The target is a bacterial S49 family peptidase.

Target sequence: MKTVTLTRAAMETPWAILPANFAVIVEVVTRHFAGEKLDAEEVQNRIHGAKRPAERTFGNVAILPLFGTIFPRANLMTEVCGATSSERFGAVFSDLVKNPDVSAIVLDVDSPGGQVPGVDELSTKIFDARGTKPIVAIANHMMASAAYWIGTAADELIVTPSAEVGSIGVFTIHEDLSESLTQQGIKISLISEGKYKTEGNPYQPLSEENLAAMQSRVAEYYDSFVKTIARNRGVKQVEVREGFGEGRLVGARQAVSLGMADRIATLEETVSRLQRGTVRRSANADTDFRKRRMRLTENSGSFETGNCAP

Starting binder sequence: MKVESTSTKKKTKYGKALIIKIKIEAEIKNKKTGKKEKIYPISYIFVAGNNYKDTKKEFVEIFKKKYKLLS

Here is the predicted structure of the unmutated complex.
């Protein structure tokens, strides 16, 4: 029997991702560690289904893609799988917020989610930037799990007619290879200083103490996810837990009906609207955006010519 | 190879968590007795937030596919 393990990073990191997309990641990682040489472009297409869109601008509207699987930083998974770094996305986002030539930011989202570390921080960074300039997230056409966690932070959340959003949940996984090693006659002695240094290793069965720690961490991450969505959408946590699809993806019309998104539009319609200097957002943010945009236009005179008319 | 699974819900101070235990079953022939024996060379514990109602089935299918590819 052939045994191929998952990487420790993939096993020990909490995930907020569609299970079907996690399955593809498991497949790719399994083939890699079984010794198969994988073409980087083939891997990217397998996991993401298409090439990552370029960052671009249309007039003074910046379009920042959040595409494919989300990871905190460059790691083995980004080397093997080709992925978006939430840290890098956050840095580019901050630069766009500061750029006086950028009058609006569109987060163009097509992502099944990813790893949890860094996601809540990125969501909060975007949320805290509300009121500086229009920030519009669009599910074009997938904004799932970690991607939804991030995308709800925008002033306005748009879904394309064919979009799916939600998949609000977190999981972790532990792989136990100890029985396989015993069958091979291999004995491993773990020698360490520090009570928890070897915690969660694949060479020993998971202890009841370590399982309880995993349970607590997963529950804590899920609680953070729910709290952040509730903050971003201006709703109670119970509405998120029970009313936002209960862990499933939700289509465009239902997402708007449930309050998970603000309205249905295409990327092209959204960019055109922002170029004309008008932005529709959630009711709570709409008035502040219009006041700020009007004030900036008045102070600048002919700030960024063309289609942008207050 | 077969994939066996169980699940339980456990309450934590942050809410409920779903625990899914997945075992990969294999058969070997005992060289001393000649009898087929069931062993569980690899197992997984998957822990999810409590809104993953269909997650057990989805994760079982992932590991069924993984070990079918390796067989």
């Amino acid at each position: 029997m052939k045994t191929v393990t998952l990487t420790r990073a993939a096993m020990e990191t909490p995930w907020a991702i569609l299970p079907a997309n996690f399955a593809v990641i498991v497949e790719v990682v399994t083939r890699h560690f079984a010794g198969e040489k994988l073409d980087a472009e083939e891997v990217q297409n397998r996991i993401h289904g298409a090439k990552r869109p370029a960052e671009r601008t249309f007039g003074n509207v910046a379009i920042l893609p959040l595409f494919g699987t989300i990871f905190p930083r460059a790691n083995l998974m980004t080397e093997v799988c080709g992925a978006t770094s939430s840290e890098r996305f956050g840095a580019v986002f901050s630069d766009l917020v500061k750029n006086p030539d950028v009058s609006a930011i569109v987060l163009d989202v097509d992502s099944p989610g990813g790893q949890v570390p860094g996601v809540d921080e990125l969501s909060t960074k975007i949320f805290d930037a509300r009121g500086t300039k229009p920030i519009v997230a669009i599910a074009n056409h997938m904004m799932a799990s970690a991607a939804y966690w991030i995308g709800t932070a925008a002033d306005e959340l748009i879904v394309t007619p064919s979009a799916e959003v939600g998949s609000i949940g977190v999981f972790t996984i532990h792989e136990d290879l100890s029985e396989s090693l015993t069958q091979q006659g291999i004995k491993i002695s773990l020698i360490s200083e520090g009570k928890y240094k070897t915690e969660g290793n694949p060479y020993q069965p998971l202890s009841e103490e370590n399982l309880a720690a995993m349970q607590s961490r997963v529950a804590e991450y899920y609680d953070s996810f729910v709290k952040t969505i509730a903050r971003n959408r201006g709703v109670k946590q119970v509405e998120v837990r029970e009313g936002f699809g209960e862990g499933r993806l939700v289509g465009a019309r239902q997402a708007v009906s449930l309050g998970m998104a603000d309205r249905i539009a295409t990327l092209e319609e959204t960019v055109s609207r922002l170029q004309r200097g008008t932005v529709r957002r959630s009711a709570n943010a709409d008035t502040d955006f219009r006041k700020r945009r009007m004030r900036l236009t008045e102070n600048s005179g002919s700030f960024e010519t063309g289609n942008c008319a207050p | 190879m077969k994939v066996e699974s169980t699940s339980t819900k456990k309450k934590t101070k942050y809410g409920k968590a779903l625990i899914i235990k997945i075992k990969i079953e294999a058969e070997i022939k005992n060289k001393k007795t000649g009898k087929k024996e069931k062993i569980y060379p690899i197992s997984y514990i998957f822990v999810a937030g409590n809104n993953y109602k269909d997650t057990k089935k989805e994760f079982v299918e992932i590991f069924k596919k993984k070990y079918k590819l390796l067989s």

All structures and effects here come from building and comparing computed models, not from measurement.

## Mutant 1: S43E/D54N/Y67A

Binder Ser43 pairs its backbone with target Asp176, Asp54 forms a salt bridge with target Arg248, and Tyr67 makes no lasting contact. In the prediction, S43E/D54N/Y67A appears inconsequential for binding, so the starting design remains the incumbent.

Glu43 keeps the pairing but puts a like charge beside Asp176, and Asn54 only grazes Arg248. A new salt bridge from binder Lys66 to target Glu175 may offset these costs.

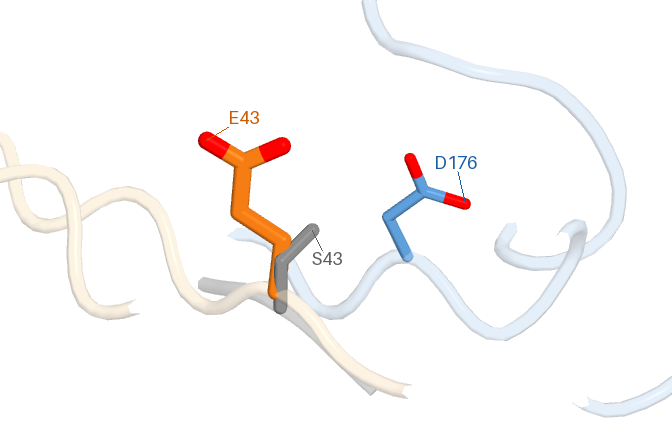
S43E beside target Asp176, with the old side chain gray, the new one orange and the target blue. The close-ups each come from a single predicted structure, whose polar contacts are dashed; a bond that most other predictions lack is treated as absent in the text.

## Mutant 2: M1E/G15D/I39V

Binder Met1 rests on the target's own Met1, Gly15 brushes target Ala219, and Ile39 lies against target Gln183. The change is predicted to hurt binding severely.

The mutant cannot be placed reliably, so contacts do not explain the loss.

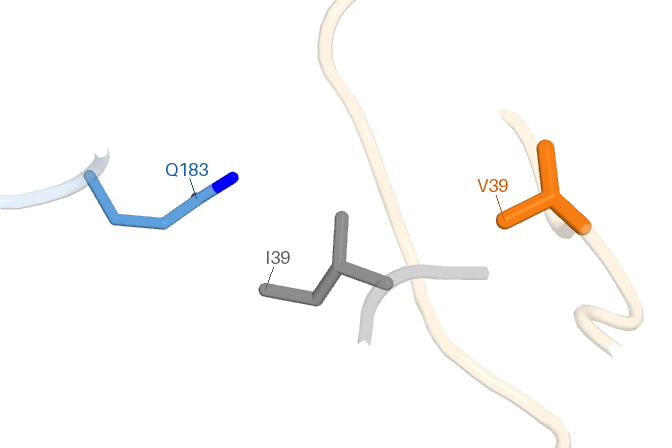
I39V near target Gln183, with the mutant laid onto the earlier pose.

## Mutant 3: Y52H/K53H/F63D

In the binder helix, Tyr52 hydrogen-bonds to the backbone of target Gly169 and leans on target Phe171. Lys53 and Phe63 just reach target Glu246 and Ile173, respectively. For binding to the target, Y52H/K53H/F63D is computed to be harmful.

No dependable pose emerges. A carboxylate near hydrophobic Ile173 could be costly, but its effect cannot be separated from that of the histidines.

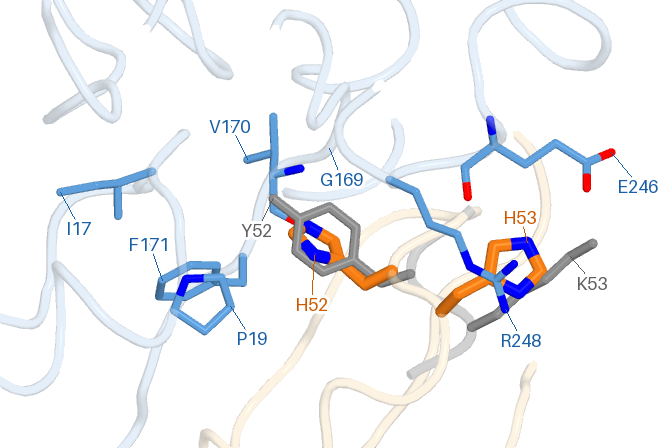
Y52H/K53H with target Gly169, Phe171 and Glu246.

## Mutant 4: T12L/D54Y/I62W

Binder Thr12 sits against target Gln215 and Ala219, Asp54 pairs with target Arg248, and Ile62 covers target Ala23 and Val26. The binder bearing these substitutions is expected to engage the target less tightly than the incumbent does.

Its placement is uncertain. Tryptophan may be too bulky for the site, though either other substitution could contribute.

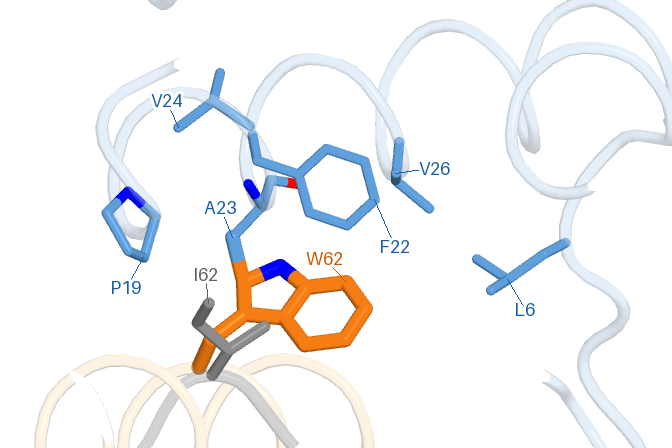
I62W among target Phe22, Ala23 and Val26.

## Mutant 5: Y14N/V47L/D54G

Binder Tyr14 lies on target Ala219 and Glu220. Val47 pairs with the backbone of target Thr172 and contacts target Met214, Gln215 and Val218, while Asp54 bridges to target Arg248. As modelled, Y14N/V47L/D54G appears to matter little for binding.

Asn14 hydrogen-bonds to target Asp223, and Leu47 keeps its pairing while reaching target Leu211. Gly54 loses the salt bridge, which again seems dispensable or readily compensated.

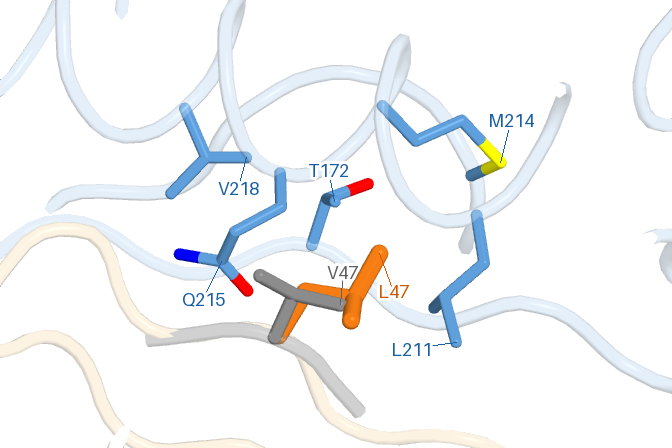
V47L with target Thr172, Leu211, Met214 and Val218.

## Mutant 6: I39F/E58A/L70V

Binder Ile39 touches target Gln183, Glu58 touches target Pro19, and Leu70 meets target Val4 and Thr30. The change is predicted to be neutral for binding.

Phe39 and Ala58 keep the same partners, while the shorter Val70 falls out of contact. These positions seem tolerant of changes in size.

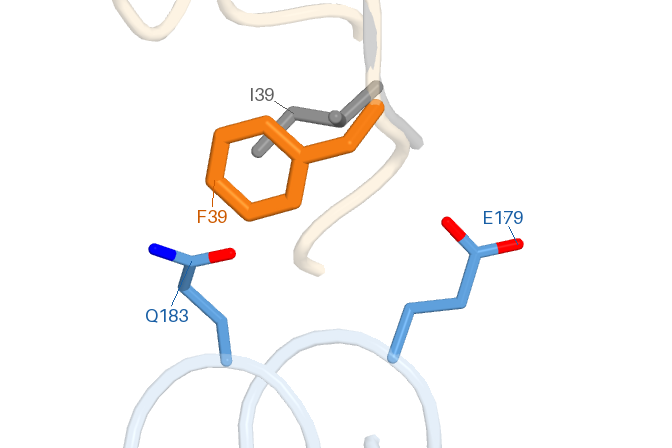
I39F beside target Glu179 and Gln183.

## Mutant 7: I19V/N51D/Y52D

Binder Ile19 contacts target Leu211 and Gln215, Asn51 skims target Glu246, and Tyr52 engages target Gly169 and Phe171. For modelled binding, I19V/N51D/Y52D is inconsequential.

Val19 keeps both partners, but neither aspartate makes a substantial contact. A salt bridge from binder Lys23 to target Glu179 may compensate. The ring at position 52 looks dispensable in this setting.

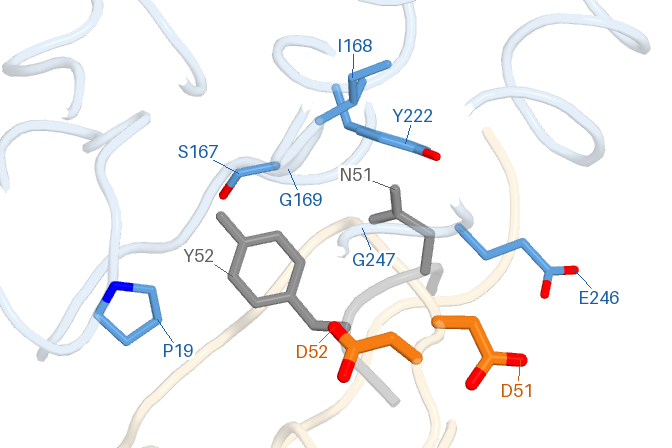
N51D/Y52D with target Gly169, Tyr222 and Glu246.

## Mutant 8: F46V/I62D

Binder Phe46 lies over target Phe171 and Ile173, and Ile62 over target Ala23 and Val26. The binder bearing F46V/I62D is predicted to engage the target about as tightly as the incumbent does.

Val46 retains both hydrophobic partners. Asp62 turns to target Pro19 and hydrogen-bonds to the backbone of target Ala20, which may repay the lost nonpolar contact.

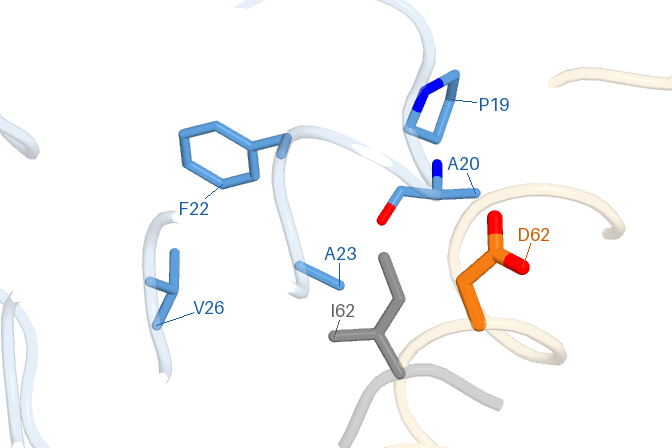
I62D with target Pro19, Ala20, Ala23 and Val26.

## Mutant 9: K10R/N51E/K66M

Binder Lys10 and Asn51 lightly touch target Gln215 and Glu246, respectively. Lys66 hydrogen-bonds to the backbone of target Val4 and runs along target Val26 and Thr30. In the model, K10R/N51E/K66M appears inconsequential for binding.

Arg10 gains a salt bridge to target Glu208, Glu51 bonds to the backbone of target Val170, and Met66 meets target Met11 and Val26. The new polar contacts may only just repay the cost of shedding water.

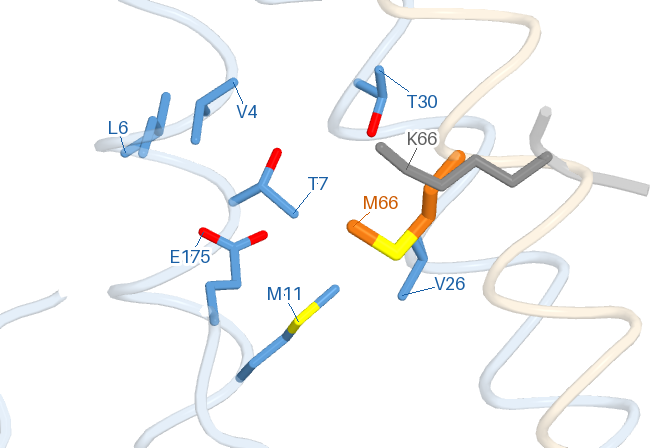
K66M with target Val4, Met11, Val26 and Thr30.

## Mutant 10: N51F/F59M/K66Y

Binder Asn51 grazes target Glu246, Phe59 nestles among target Pro19, Phe22 and Phe171, and Lys66 reaches target Val4, Val26 and Thr30. The change is computed to be neutral for binding, leaving the starting design as the incumbent.

Phe51 stays peripheral, Met59 keeps only Pro19, and Tyr66 still covers Val26 and Thr30. The helix seems able to accept several nonpolar shapes.

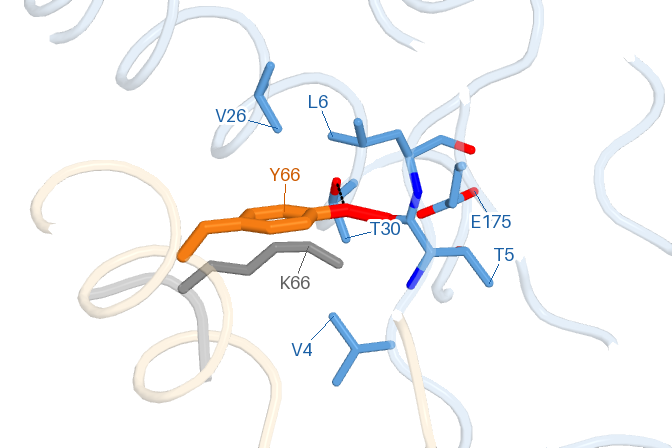
K66Y with target Val4, Val26 and Thr30.

## Mutant 11: Y40N/I45K

Binder Tyr40 scarcely reaches target Glu179, while Ile45 pairs with the backbone of target His174 and contacts target Leu206. For predicted binding, Y40N/I45K is highly beneficial, and this mutant becomes the incumbent.

Asn40 hydrogen-bonds with target Ser180 and Gln183. Lys45 keeps the pairing and lies along target Leu206 and Leu211. Elsewhere, binder Phe59 and Phe63 gain target Ile173 and Met11, respectively, and binder Lys65 bridges to target Glu27. A small amide plausibly suits the polar patch better than a ring, though neither substitution is tested alone.

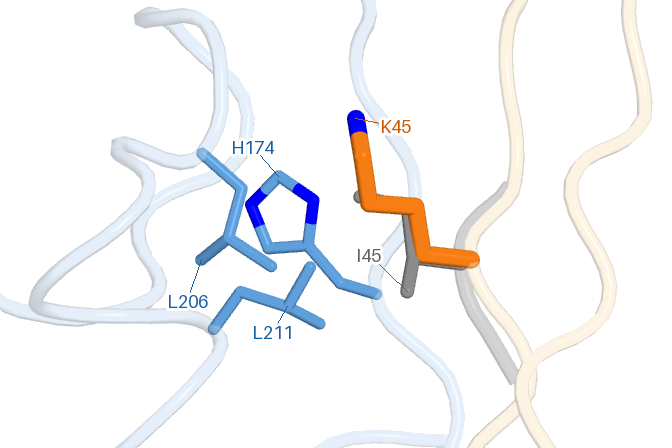
I45K with target His174, Leu206 and Leu211.

## Mutant 12: K9L/S43Y/K45I

Binder Lys9 has no stable partner, Ser43 pairs with target Asp176, and Lys45, here returned to isoleucine, pairs with target His174 beside target Leu206 and Leu211. The change is predicted to help binding greatly. This mutant becomes the incumbent, carrying Asn40 forward.

The binder strand slips by one residue, so that its Ile42, Tyr44, Phe46 and Ala48 now pair with target Asp176, His174, Thr172 and Val170. Because side chains alternate along a strand, they also swap faces. Tyr43 hydrogen-bonds to target Glu175 and Ile45 rests on target Ile173. Tyr44 now reaches target Leu206 and Leu211, and Phe46 reaches target Leu211, Met214 and Val218.

Seating aromatic rings on this hydrophobic surface may explain the gain. Leu9 stays out of contact, but no single substitution can be credited.

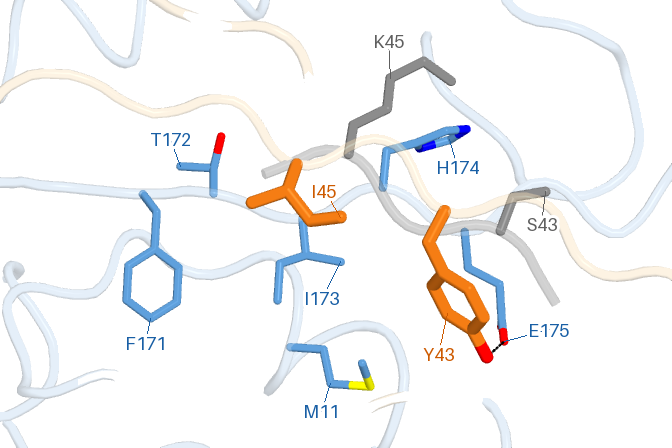
S43Y/K45I with target Ile173, His174 and Glu175, the old binder laid onto the new pose.

## Mutant 13: Y44Q/G49N

Binder Tyr44 pairs with target His174 and covers target Leu206 and Leu211, while Gly49 sits loosely near target Gly169 and Tyr222. In the prediction, Y44Q/G49N appears strongly detrimental to binding.

The binder moves: Gln44 bonds to target Glu175, Asn49 pairs with target Val170, and Ile42 loses its pairing with target Asp176. This resembles the starting register, suggesting that the two substitutions together destabilize the newer alignment.

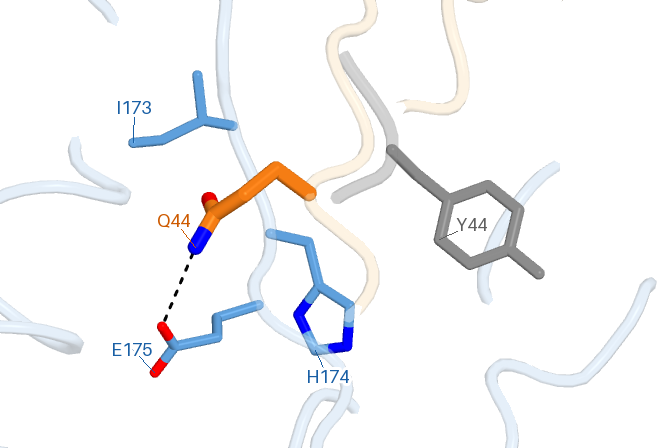
Y44Q with target Ile173, His174 and Glu175, the old binder laid onto the new pose.

## Mutant 14: N40Y/N51Q

Binder Asn40 hydrogen-bonds with target Ser180 and Gln183, and Asn51 leans on target Arg248. The binder bearing N40Y/N51Q is expected to hold the target less tightly than the incumbent does.

Tyr40 touches Ser180 and Gln183 without those bonds, and Gln51 bonds to the backbone of target Ile168. The pose changes, and binder Thr12 and Ala17 lose contacts with the target helix around Gln215. Together with mutant 11, this suggests a preference for asparagine at 40, although Gln51 may share the blame.

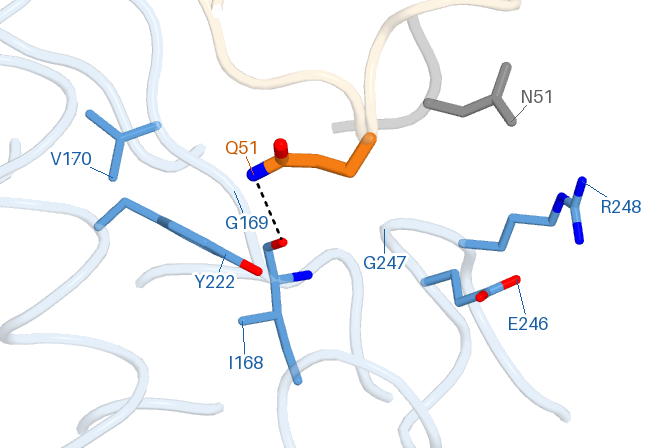
N51Q with target Ile168, Gly169, Tyr222 and Arg248.

## Mutant 15: K31L/G49V

Binder Lys31 hydrogen-bonds to the backbone of target Ala34, and Gly49 hovers near target Gly169 and Gly247. As modelled, K31L/G49V appears inconsequential for binding, and the incumbent stays.

Leu31 rests against Ala34, and Val49 contacts both target glycines. Binder Asn50 trades its bond to target Val170 for one to target Arg241. Gains and losses probably cancel.

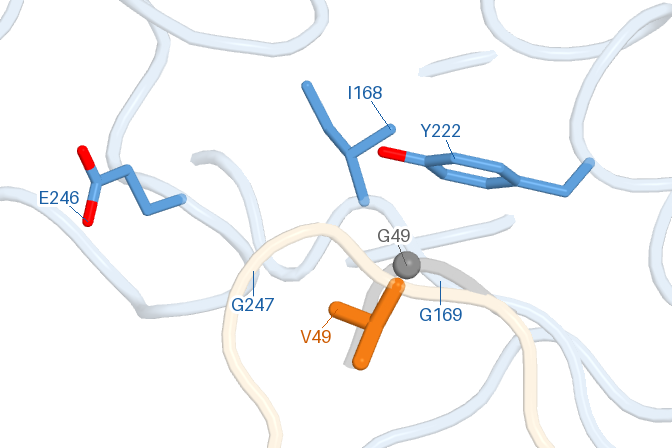
G49V with target Gly169, Tyr222 and Gly247.

## Mutant 16: P41R/Y44Q

Binder Pro41 lies at the edge of target Asp176, Leu177 and Ser180, while Tyr44 sits on target His174, Leu206 and Leu211. The change is predicted to hurt binding.

Arg41 gains a salt bridge to target Glu175 and a hydrogen bond to Ser180. Gln44 keeps the backbone pairing but loses the ring's packing. That loss seems to outweigh the polar gains, though removing proline may also matter.

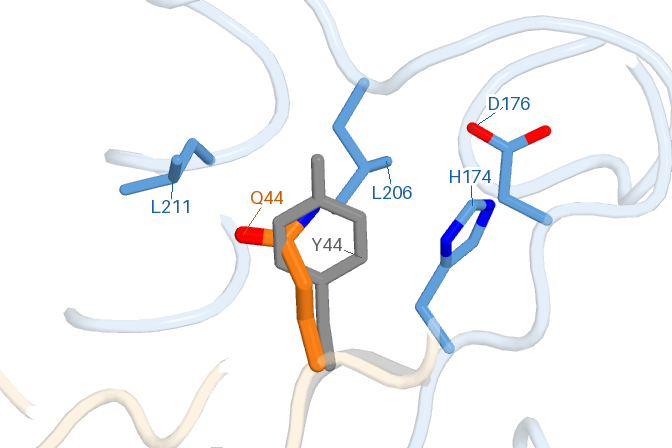
Y44Q with target His174, Leu206 and Leu211.

## Mutant 17: A17R/Y44H/N51L

Binder Ala17 makes a backbone hydrogen bond with target Gln215, Tyr44 covers target His174, Leu206 and Leu211, and Asn51 touches target Arg248. For computed binding, A17R/Y44H/N51L is harmful.

Arg17 loses the bond, His44 keeps its pairing and Leu206 but misses Leu211, and Leu51 finds no partner. Binder Thr12 also leaves the target helix. Both the bulk at 17 and the smaller ring at 44 may loosen this side of the interface.

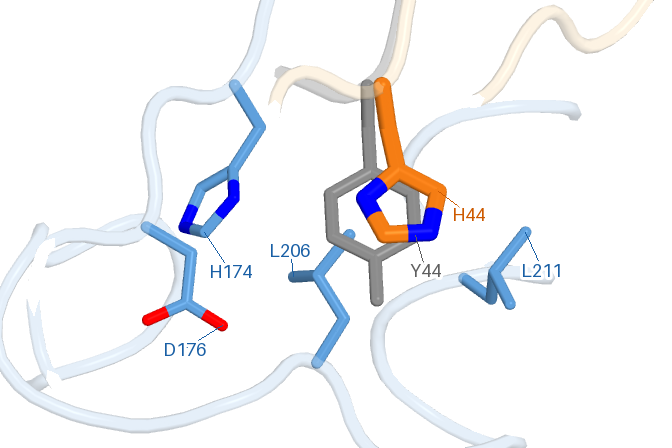
Y44H with target His174, Leu206 and Leu211.

## What the target wants

The best design is mutant 12, which differs from the start by K9L/Y40N/S43Y. Its interface is modelled with confidence, and it is predicted to bind far better than the starting design.

Final sequence: MKVESTSTLKKTKYGKALIIKIKIEAEIKNKKTGKKEKINPIYYIFVAGNNYKDTKKEFVEIFKKKYKLLS

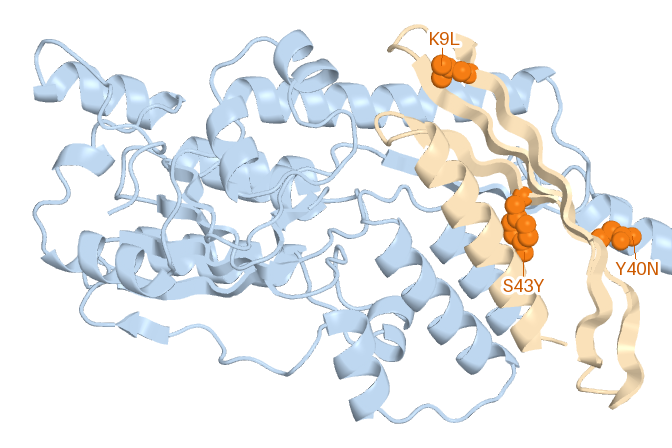
The final complex, with the target pale blue, the binder pale orange and the K9L/Y40N/S43Y side chains as orange spheres.

The predictions favor a binder strand whose positions 42, 44, 46 and 48 pair with the target strand from Asp176 to Val170. On one face, they favor large aromatic side chains at 44 and 46, against target Leu206, Leu211, Met214 and Val218. On the other, Tyr43 offers a hydrogen bond to target Glu175, and Ile45 a nonpolar surface to target Ile173.

Around the strand, the favored design has a small hydrogen-bonding residue at 40 for target Ser180 and Gln183, and compact residues at 12 and 17 near target Gln215. Its helix presents hydrophobic Phe59, Ile62 and Phe63, although positions 59 and 62 tolerate some substitutions in the starting pose.

The predictions argue against smaller polar residues at 44, bulky ones at 17 or 40, and changes that undo the strand register, with the caution that each is tested only in combination. Extra peripheral salt bridges bring no consistent predicted gain, so strand alignment and the packing beside it deserve attention first.